User: The target is a SWIM-type domain-containing protein from Haliscomenobacter.

Target sequence: MGVPFYLAEMEDTFSRDVLIAGEDLWLDGALVGLEEYRYRWTAKVYAGRIEQVSLKLRGDEVIAISCTCPVKGLCAHLAALVMAVQERVEES

Starting minibinder: SRERRNVRIVKREITAMFAKEMKGMSEKDKRYIIFRAYQEVRRLEAAGMSADQIAAYAEAKANRASSAINRLFYKIVIAIARILERLRRNQ

Here is the predicted structure of the unmutated complex.
């Protein structure tokens, strides 16, 4: 269901339309409360509704994903989460 | 965040810089090529490449590219690398 994929492969993993929507969410600051615990990253995404999103990393590889939205698989909320995680990982 | 600000600046400057080359592209396609080029720069930086190394790499790729869109992509990669170098110097 869309996993596993490396963080660096996100542009080849998410569809074009999903990447664009996810970037807008990320740029607009719709993703808040980004936290990491034992390689699991969680956040809330405010996009009309409040969605809860998570992913789990094994090294640089995303091995699990979750979003409360109706989309099965790789949604814009998860794309925004991946962008935020990439930013946080590169800052550390 | 600083990265979000950098992305906004890059999108604005690249759109202006390559306006003629992108004239025939849809707004969605323009956004996509810039997004992909930014991700490529980020990946090359993560691999330890300087802006000069990224520019040399992308120039070589552009020279070997068989399509106008691929040449444009690598020209945008070069420009993004230079913009980010400038933004970091001015911090």
């Amino acid at each position: 269901m869309g996993v596993p994929f490396y963080l660096a492969e996100m542009e080849d993993t998410f569809s074009r339309d999903v990447l664009i929507a996810g970037e807008d969410l990320w740029l607009d600051g719709a993703l808040v409360g980004l936290e990491e615990y034992r390689y699991r990253w969680t956040a809330k995404v405010y996009a009309g509704r409040i969605e809860q999103v998570s992913l789990k990393l094994r090294g640089d590889e995303v091995i699990a994903i979750s979003c409360t939205c109706p989309v099965k698989g790789l949604c814009a909320h998860l794309a925004a989460l991946v962008m935020a995680v990439q930013e946080r990982v590169e800052e550390s | 965040s600083r990265e979000r600000r950098n992305v906004r600046i890059v999108k604005r400057e690249i759109t202006a810089m390559f306006a003629k080359e992108m004239k025939g592209m849809s707004e969605k396609d323009k956004r996509y090529i810039i997004f992909r080029a930014y991700q490529e720069v980020r990946r090359l930086e993560a691999a330890g490449m300087s802006a000069d190394q990224i520019a040399a790499y992308a120039e070589a790729k552009a020279n070997r590219a068989s399509s106008a869109i691929n040449r444009l992509f690598y020209k945008i990669v070069i420009a993004i690398a230079r913009i980010l170098e400038r933004l970091r110097r001015n911090q």

All structures and effects on binding here are a prediction model's presumably reasonable guesses, not measurements.

The first round is S1N in the binder. What happens?

Advisor: S1, in the binder's opening loop, hydrogen-bonds to target E87. With asparagine, predicted affinity decreases sharply, and the start remains the incumbent. No reliable bound arrangement emerges; perhaps the longer amide cannot reproduce serine's bond.

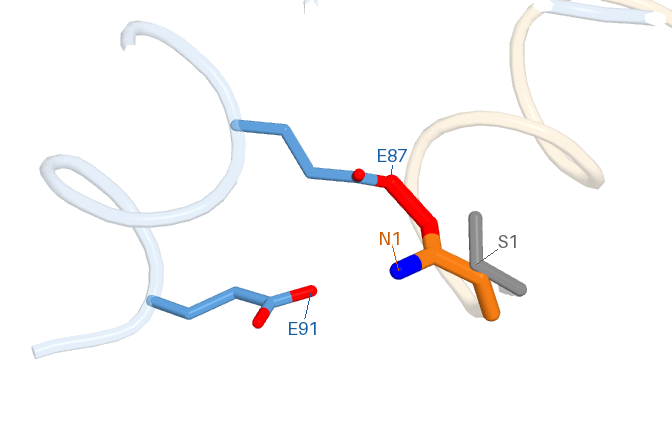
S1N near target E87 and E91, with the old side chain gray, the new one orange and target residues blue. Dashes in these pictures mark polar contacts in a single prediction; the text counts only contacts that most of the models share.

User: What about K11R with R36A?

Advisor: K11 in binder helix 1 forms a salt bridge with target E23, while R36 in helix 2 lies against target E11 and pairs with D12. The variant comes out far ahead in the prediction and becomes the incumbent. R11 keeps the bridge, and A36 only grazes E11. Binder R31, F35 and Q39 gain contacts with target E23, M10 and E11, respectively. Removing bulk may let helix 2 settle closer, but neither replacement can be credited alone.

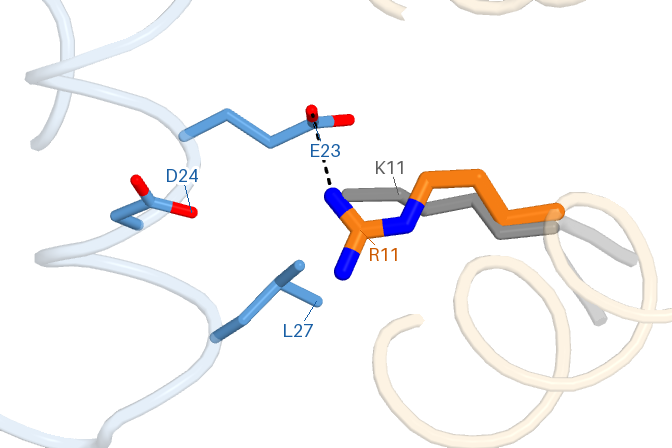
K11R beside target E23, D24 and L27.

User: How does R4Y fare?

Advisor: R4 in helix 1 rests on target W26 and L27 and hydrogen-bonds to the W26 backbone. Tyrosine comes out far behind in the prediction. Its placement is uncertain, but a rigid ring may be unable to reach that backbone as a flexible, positive side chain does.

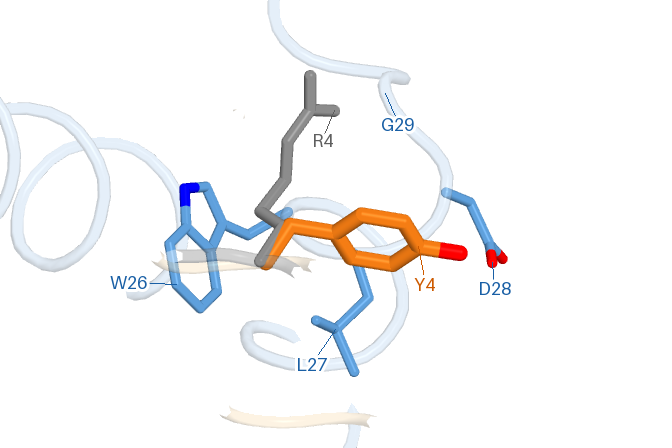
R4Y overlaid on the earlier pose, near target W26 and L27.

User: And S1V together with Y32H?

Advisor: S1 bonds to target E87, and Y32 in helix 2 leans on target R16. Predicted affinity decreases greatly, with no dependable model of the complex. Valine lacks serine's hydroxyl and histidine offers a smaller ring, so either could contribute.

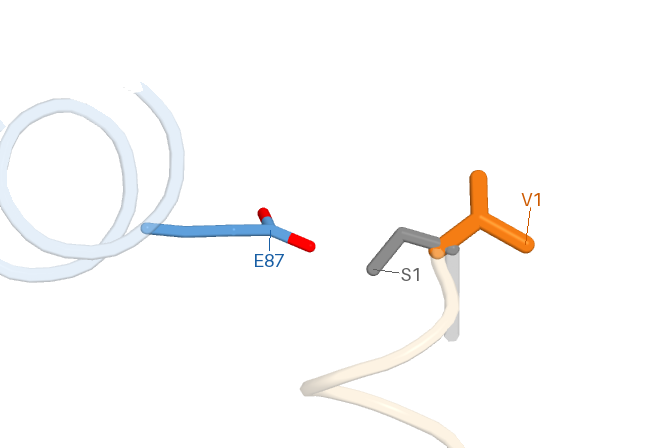
S1V superimposed on the earlier pose, beside target E87.

User: What does R42Y do?

Advisor: R42 in helix 2 lies against target Q86, hydrogen-bonds to it and forms a salt bridge with E90. The variant falls far behind in the prediction. Tyrosine touches target A8 and Q86 but makes neither bond, and binder R43 loses its links to target A8 and E11. New contacts from binder Y32, A36 and Q39 apparently cannot offset the lost charge pairs.

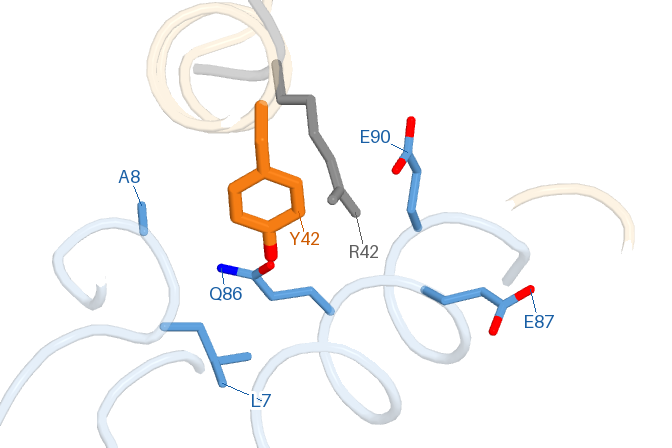
R42Y among target A8, Q86 and E90.

User: Suppose the round combines R4L and V7F?

Advisor: Both helix 1 residues sit against target W26 and L27, with R4 also bonding to the W26 backbone. There is a large decrease in predicted affinity, and the binder's position is unresolved. Leucine's side chain cannot make that bond, and phenylalanine may crowd the patch.

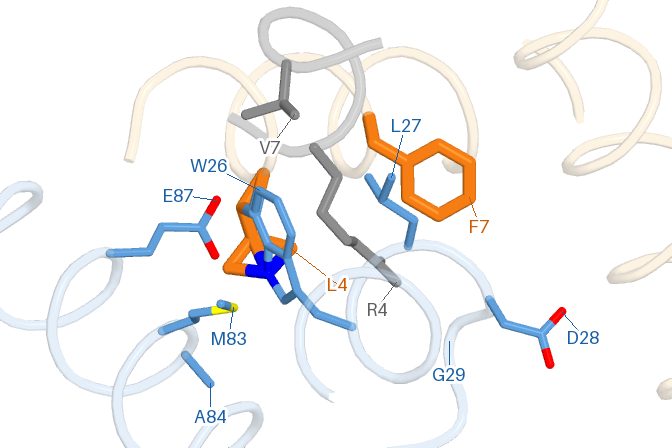
R4L and V7F near target W26, L27 and M83.

User: What follows from E3R?

Advisor: E3 in helix 1 contacts target W26 and E87. Reversing its charge puts the design far behind in the prediction. R3 keeps those contacts and adds bonds to target Q86 and E90. However, binder R42 loses Q86, and binder R4 trades its W26 backbone bond for a bridge to E87. The new arginine may displace better-placed partners.

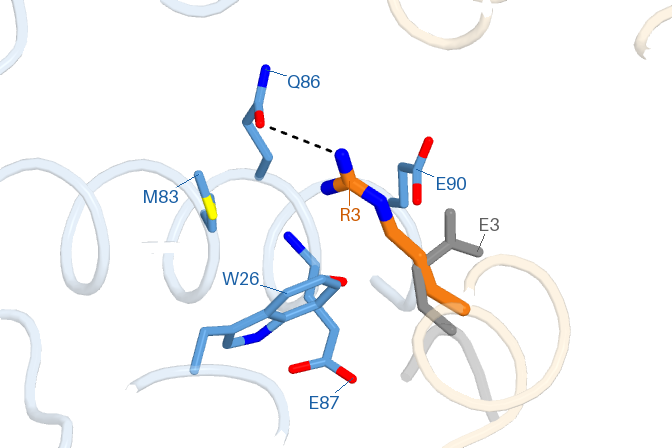
E3R with target W26, Q86, E87 and E90.

User: How about R8M?

Advisor: R8 in helix 1 hydrogen-bonds to the backbone of target L27. Predicted affinity decreases. Methionine rests against L27 without bonding, and binder R11 loses its bridge to target E23, suggesting that nonpolar contact is an inadequate substitute here.

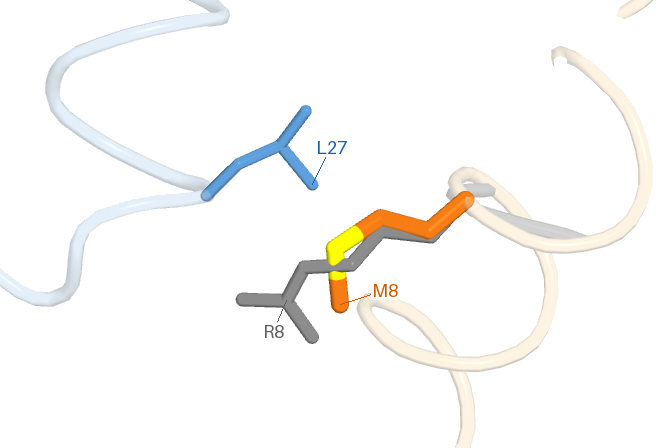
R8M beside target L27.

User: And R8F with Y32E?

Advisor: R8 bonds to the target's L27 backbone, while Y32 lies along target R16. The pair comes out far behind in the prediction, without a trustworthy binding geometry. Losing a hydrogen-bond donor, the tyrosine ring or both may be responsible.

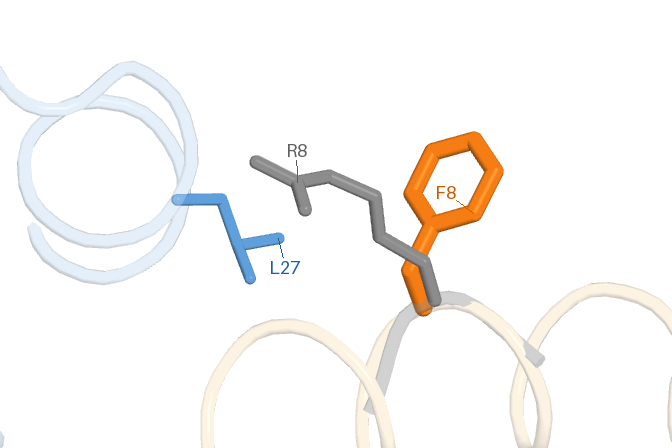
R8F laid onto the earlier pose, near target L27.

User: What happens with V7F and R31V?

Advisor: V7 touches target W26 and L27; R31 in helix 2 covers target I20 and pairs with E23 and D24. Predicted affinity decreases steeply, and the complex is too uncertain to read. Valine cannot pair with those acids, though crowding by F7 could also matter.

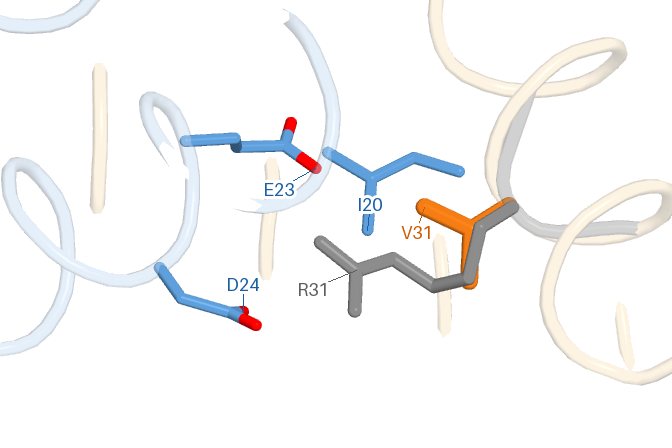
R31V overlaid on the earlier pose, with target I20, E23 and D24.

User: How do R11N and Y32D compare with the incumbent?

Advisor: R11 bridges to target E23, and Y32 contacts target R16. This variant lands far behind in the prediction, with no convincing placement. Shortening both side chains plausibly sacrifices a charge pair and a broad packing surface, but their shares cannot be separated.

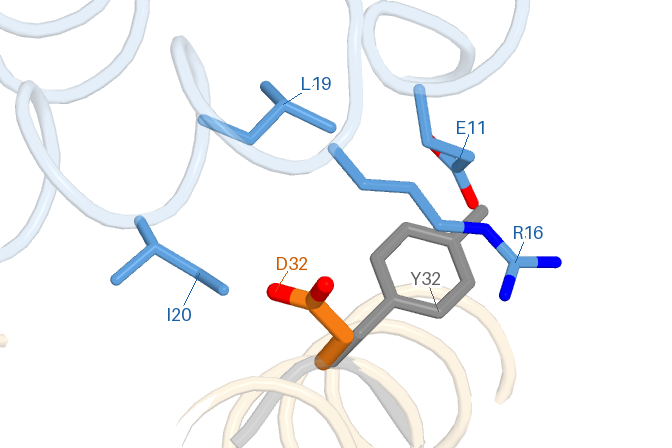
Y32D superimposed on the earlier pose, near target E11, R16 and L19.

User: What about R42Q?

Advisor: R42 engages target Q86 and E90. Glutamine brings a large decrease in predicted affinity. It scarcely reaches E90, and binder Q39 loses contact with target E11. Together with the tyrosine result, this suggests the position needs both reach and positive charge.

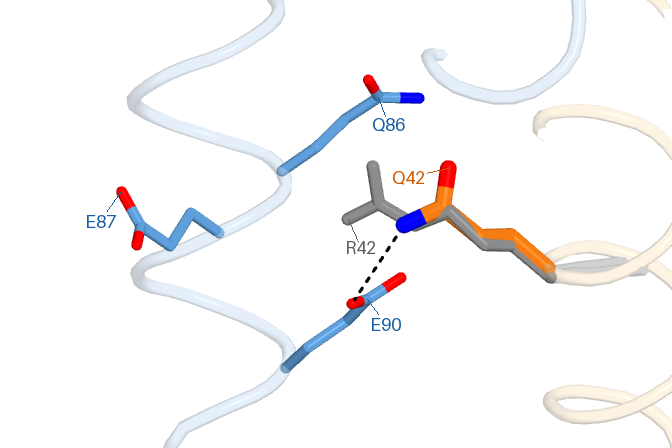
R42Q near target Q86, E87 and E90.

User: And S1L?

Advisor: S1 hydrogen-bonds to target E87. Leucine comes out far behind in the prediction. It still bonds to E87 through its backbone, while binder R11 loses its bridge to target E23. As with asparagine, a larger side chain seems less suitable than serine's compact hydroxyl.

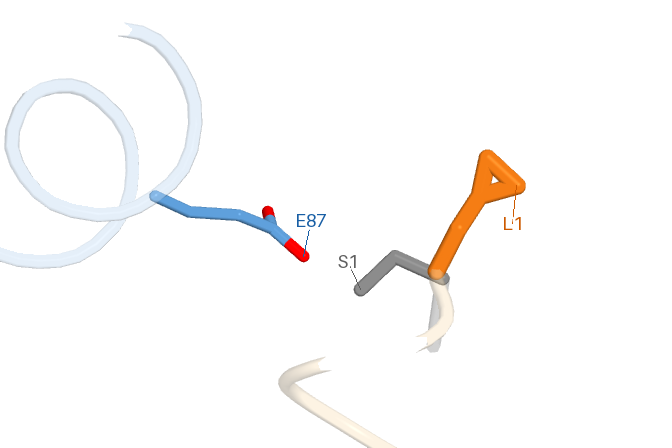
S1L beside target E87.

User: What does D29L with F35I give?

Advisor: In helix 2, D29 only brushes target R16, whereas F35 nestles among target M10, L19, E23 and M83. Predicted affinity decreases sharply, and no clear docking emerges. Isoleucine may fill this largely nonpolar site poorly, although losing the acid near R16 could contribute.

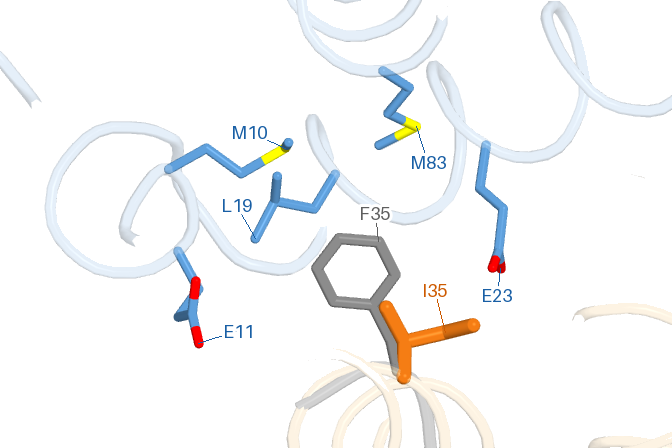
F35I laid onto the earlier pose, among target M10, L19, E23 and M83.

User: How does R4K fare?

Advisor: R4 lies across target W26 and L27 and bonds to the W26 backbone. Lysine comes out ahead in the prediction, joining K11R and R36A in the incumbent. It preserves those contacts, while binder R8 gains packing against L27 and binder Y32 bonds to the target's E11 backbone. A slimmer, still flexible and positive donor may let the neighbors seat better.

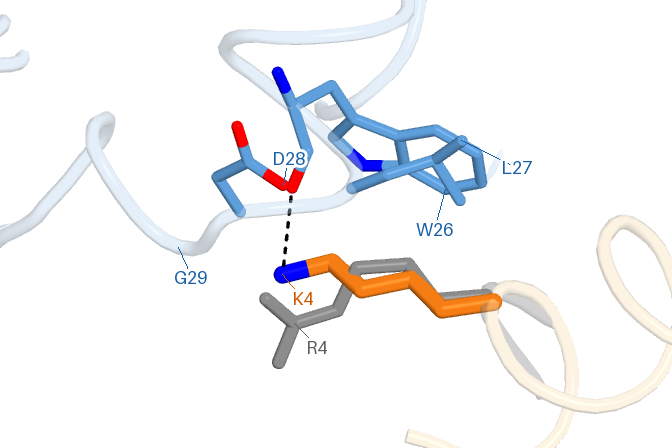
R4K with target W26, L27, D28 and G29.

User: What about F35D with R43A?

Advisor: F35 contacts target M10, E11, L19, E23 and M83. R43, further along helix 2, touches target A8, bonds to its backbone and pairs with E11. The prediction puts this variant far behind, leaving its interface undefined. Placing an acid among nonpolar residues and removing a salt bridge are both plausible costs.

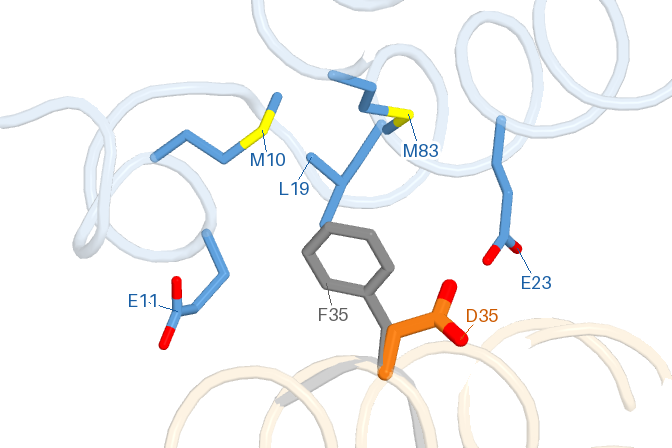
F35D overlaid on the earlier pose, among target M10, L19 and M83.

User: And A36M?

Advisor: A36 makes only glancing contact with target E11. Predicted affinity decreases greatly. Methionine presses against E11, but binder Y32 loses its E11 backbone bond and its contact with target L19, and binder R8 stops packing on target L27. Bulk here may hold the helix away, consistent with the round containing R36A.

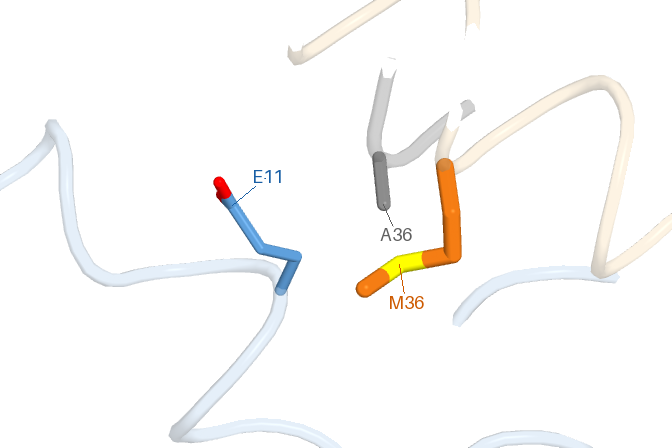
A36M beside target E11.

User: What comes of R8K with R31E?

Advisor: R8 rests against target L27 and bonds to its backbone, while R31 covers target I20 and bridges to E23 and D24. The pair comes out far behind in the prediction, and its contacts cannot be read reliably. Glutamate probably repels those two acids, though the shorter lysine might also miss the L27 backbone.

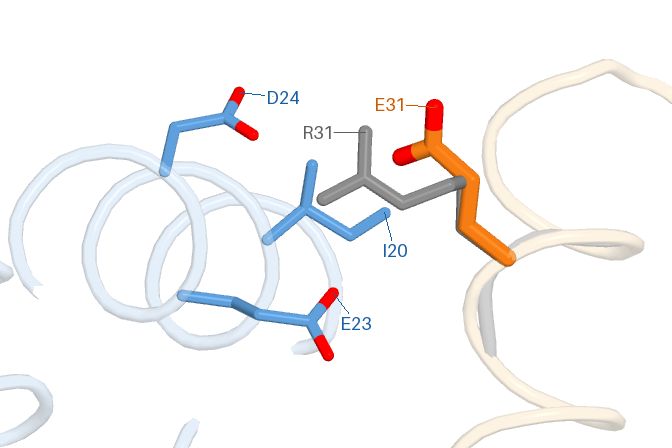
R31E superimposed on the earlier pose, near target I20, E23 and D24.

User: What does K28L do?

Advisor: K28 in helix 2 lies against target R16, D17 and I20, forming a salt bridge with D17. Predicted affinity increases, and the replacement enters the incumbent. Leucine keeps the same neighbors without the bridge. It may suit nonpolar I20 better and avoid repulsion from R16.

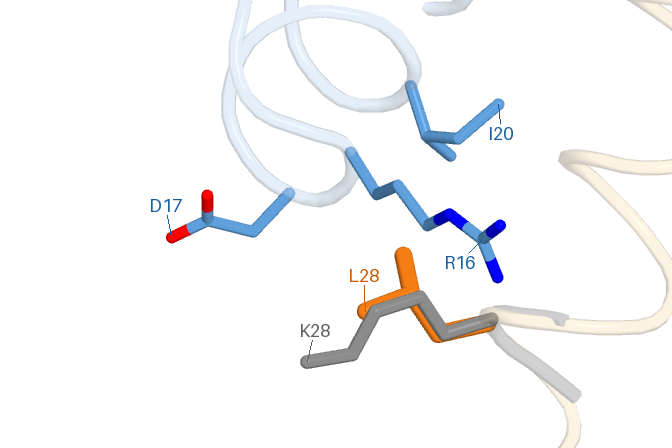
K28L with target R16, D17 and I20.

User: Which design ranks best overall?

Advisor: The incumbent carrying R4K, K11R, K28L and R36A comes out far ahead of the start in the prediction, with a confidently modelled interface.

Final sequence: SREKRNVRIVRREITAMFAKEMKGMSELDKRYIIFAAYQEVRRLEAAGMSADQIAAYAEAKANRASSAINRLFYKIVIAIARILERLRRNQ

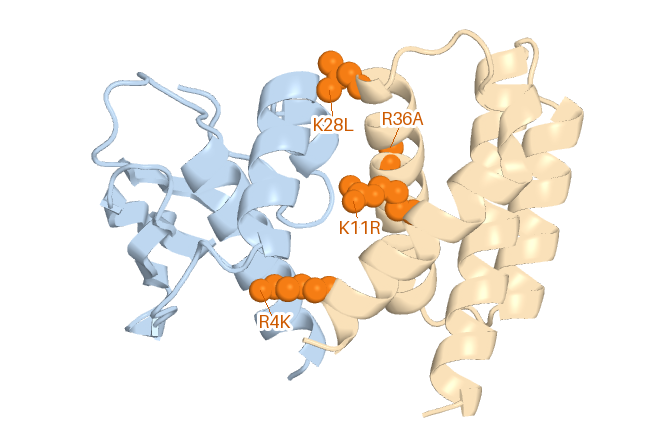
The whole final complex, with the target pale blue, the binder pale orange and the side chains that differ from the start as orange spheres.

User: What does this target want from a binder?

Advisor: The predictions favor two helices that cover its nonpolar patches and meet the surrounding acids with positive side chains. At the binder's beginning, they prefer compact S1 and acidic E3 beside target E87. Binder K4, V7 and R8 cover the target's W26 and L27 patch, with the two flexible donors bonding to its backbone.

On helix 2, the favored design has nonpolar L28 against target I20, aromatic Y32 along R16, and aromatic F35 among M10, L19 and M83, while position 36 stays small. Binder R31 pairs with target E23 and D24, R42 with E90, and R43 with E11. Evidence for positions 7, 11, 29, 31, 32, 35 and 43 comes only from paired replacements, so those preferences are less certain.

The predictions argue against larger side chains at 1 and 36, arginine at 3, a ring at 4, a nonpolar residue at 8 and loss of the positive charge at 42, even when a replacement adds contacts of its own.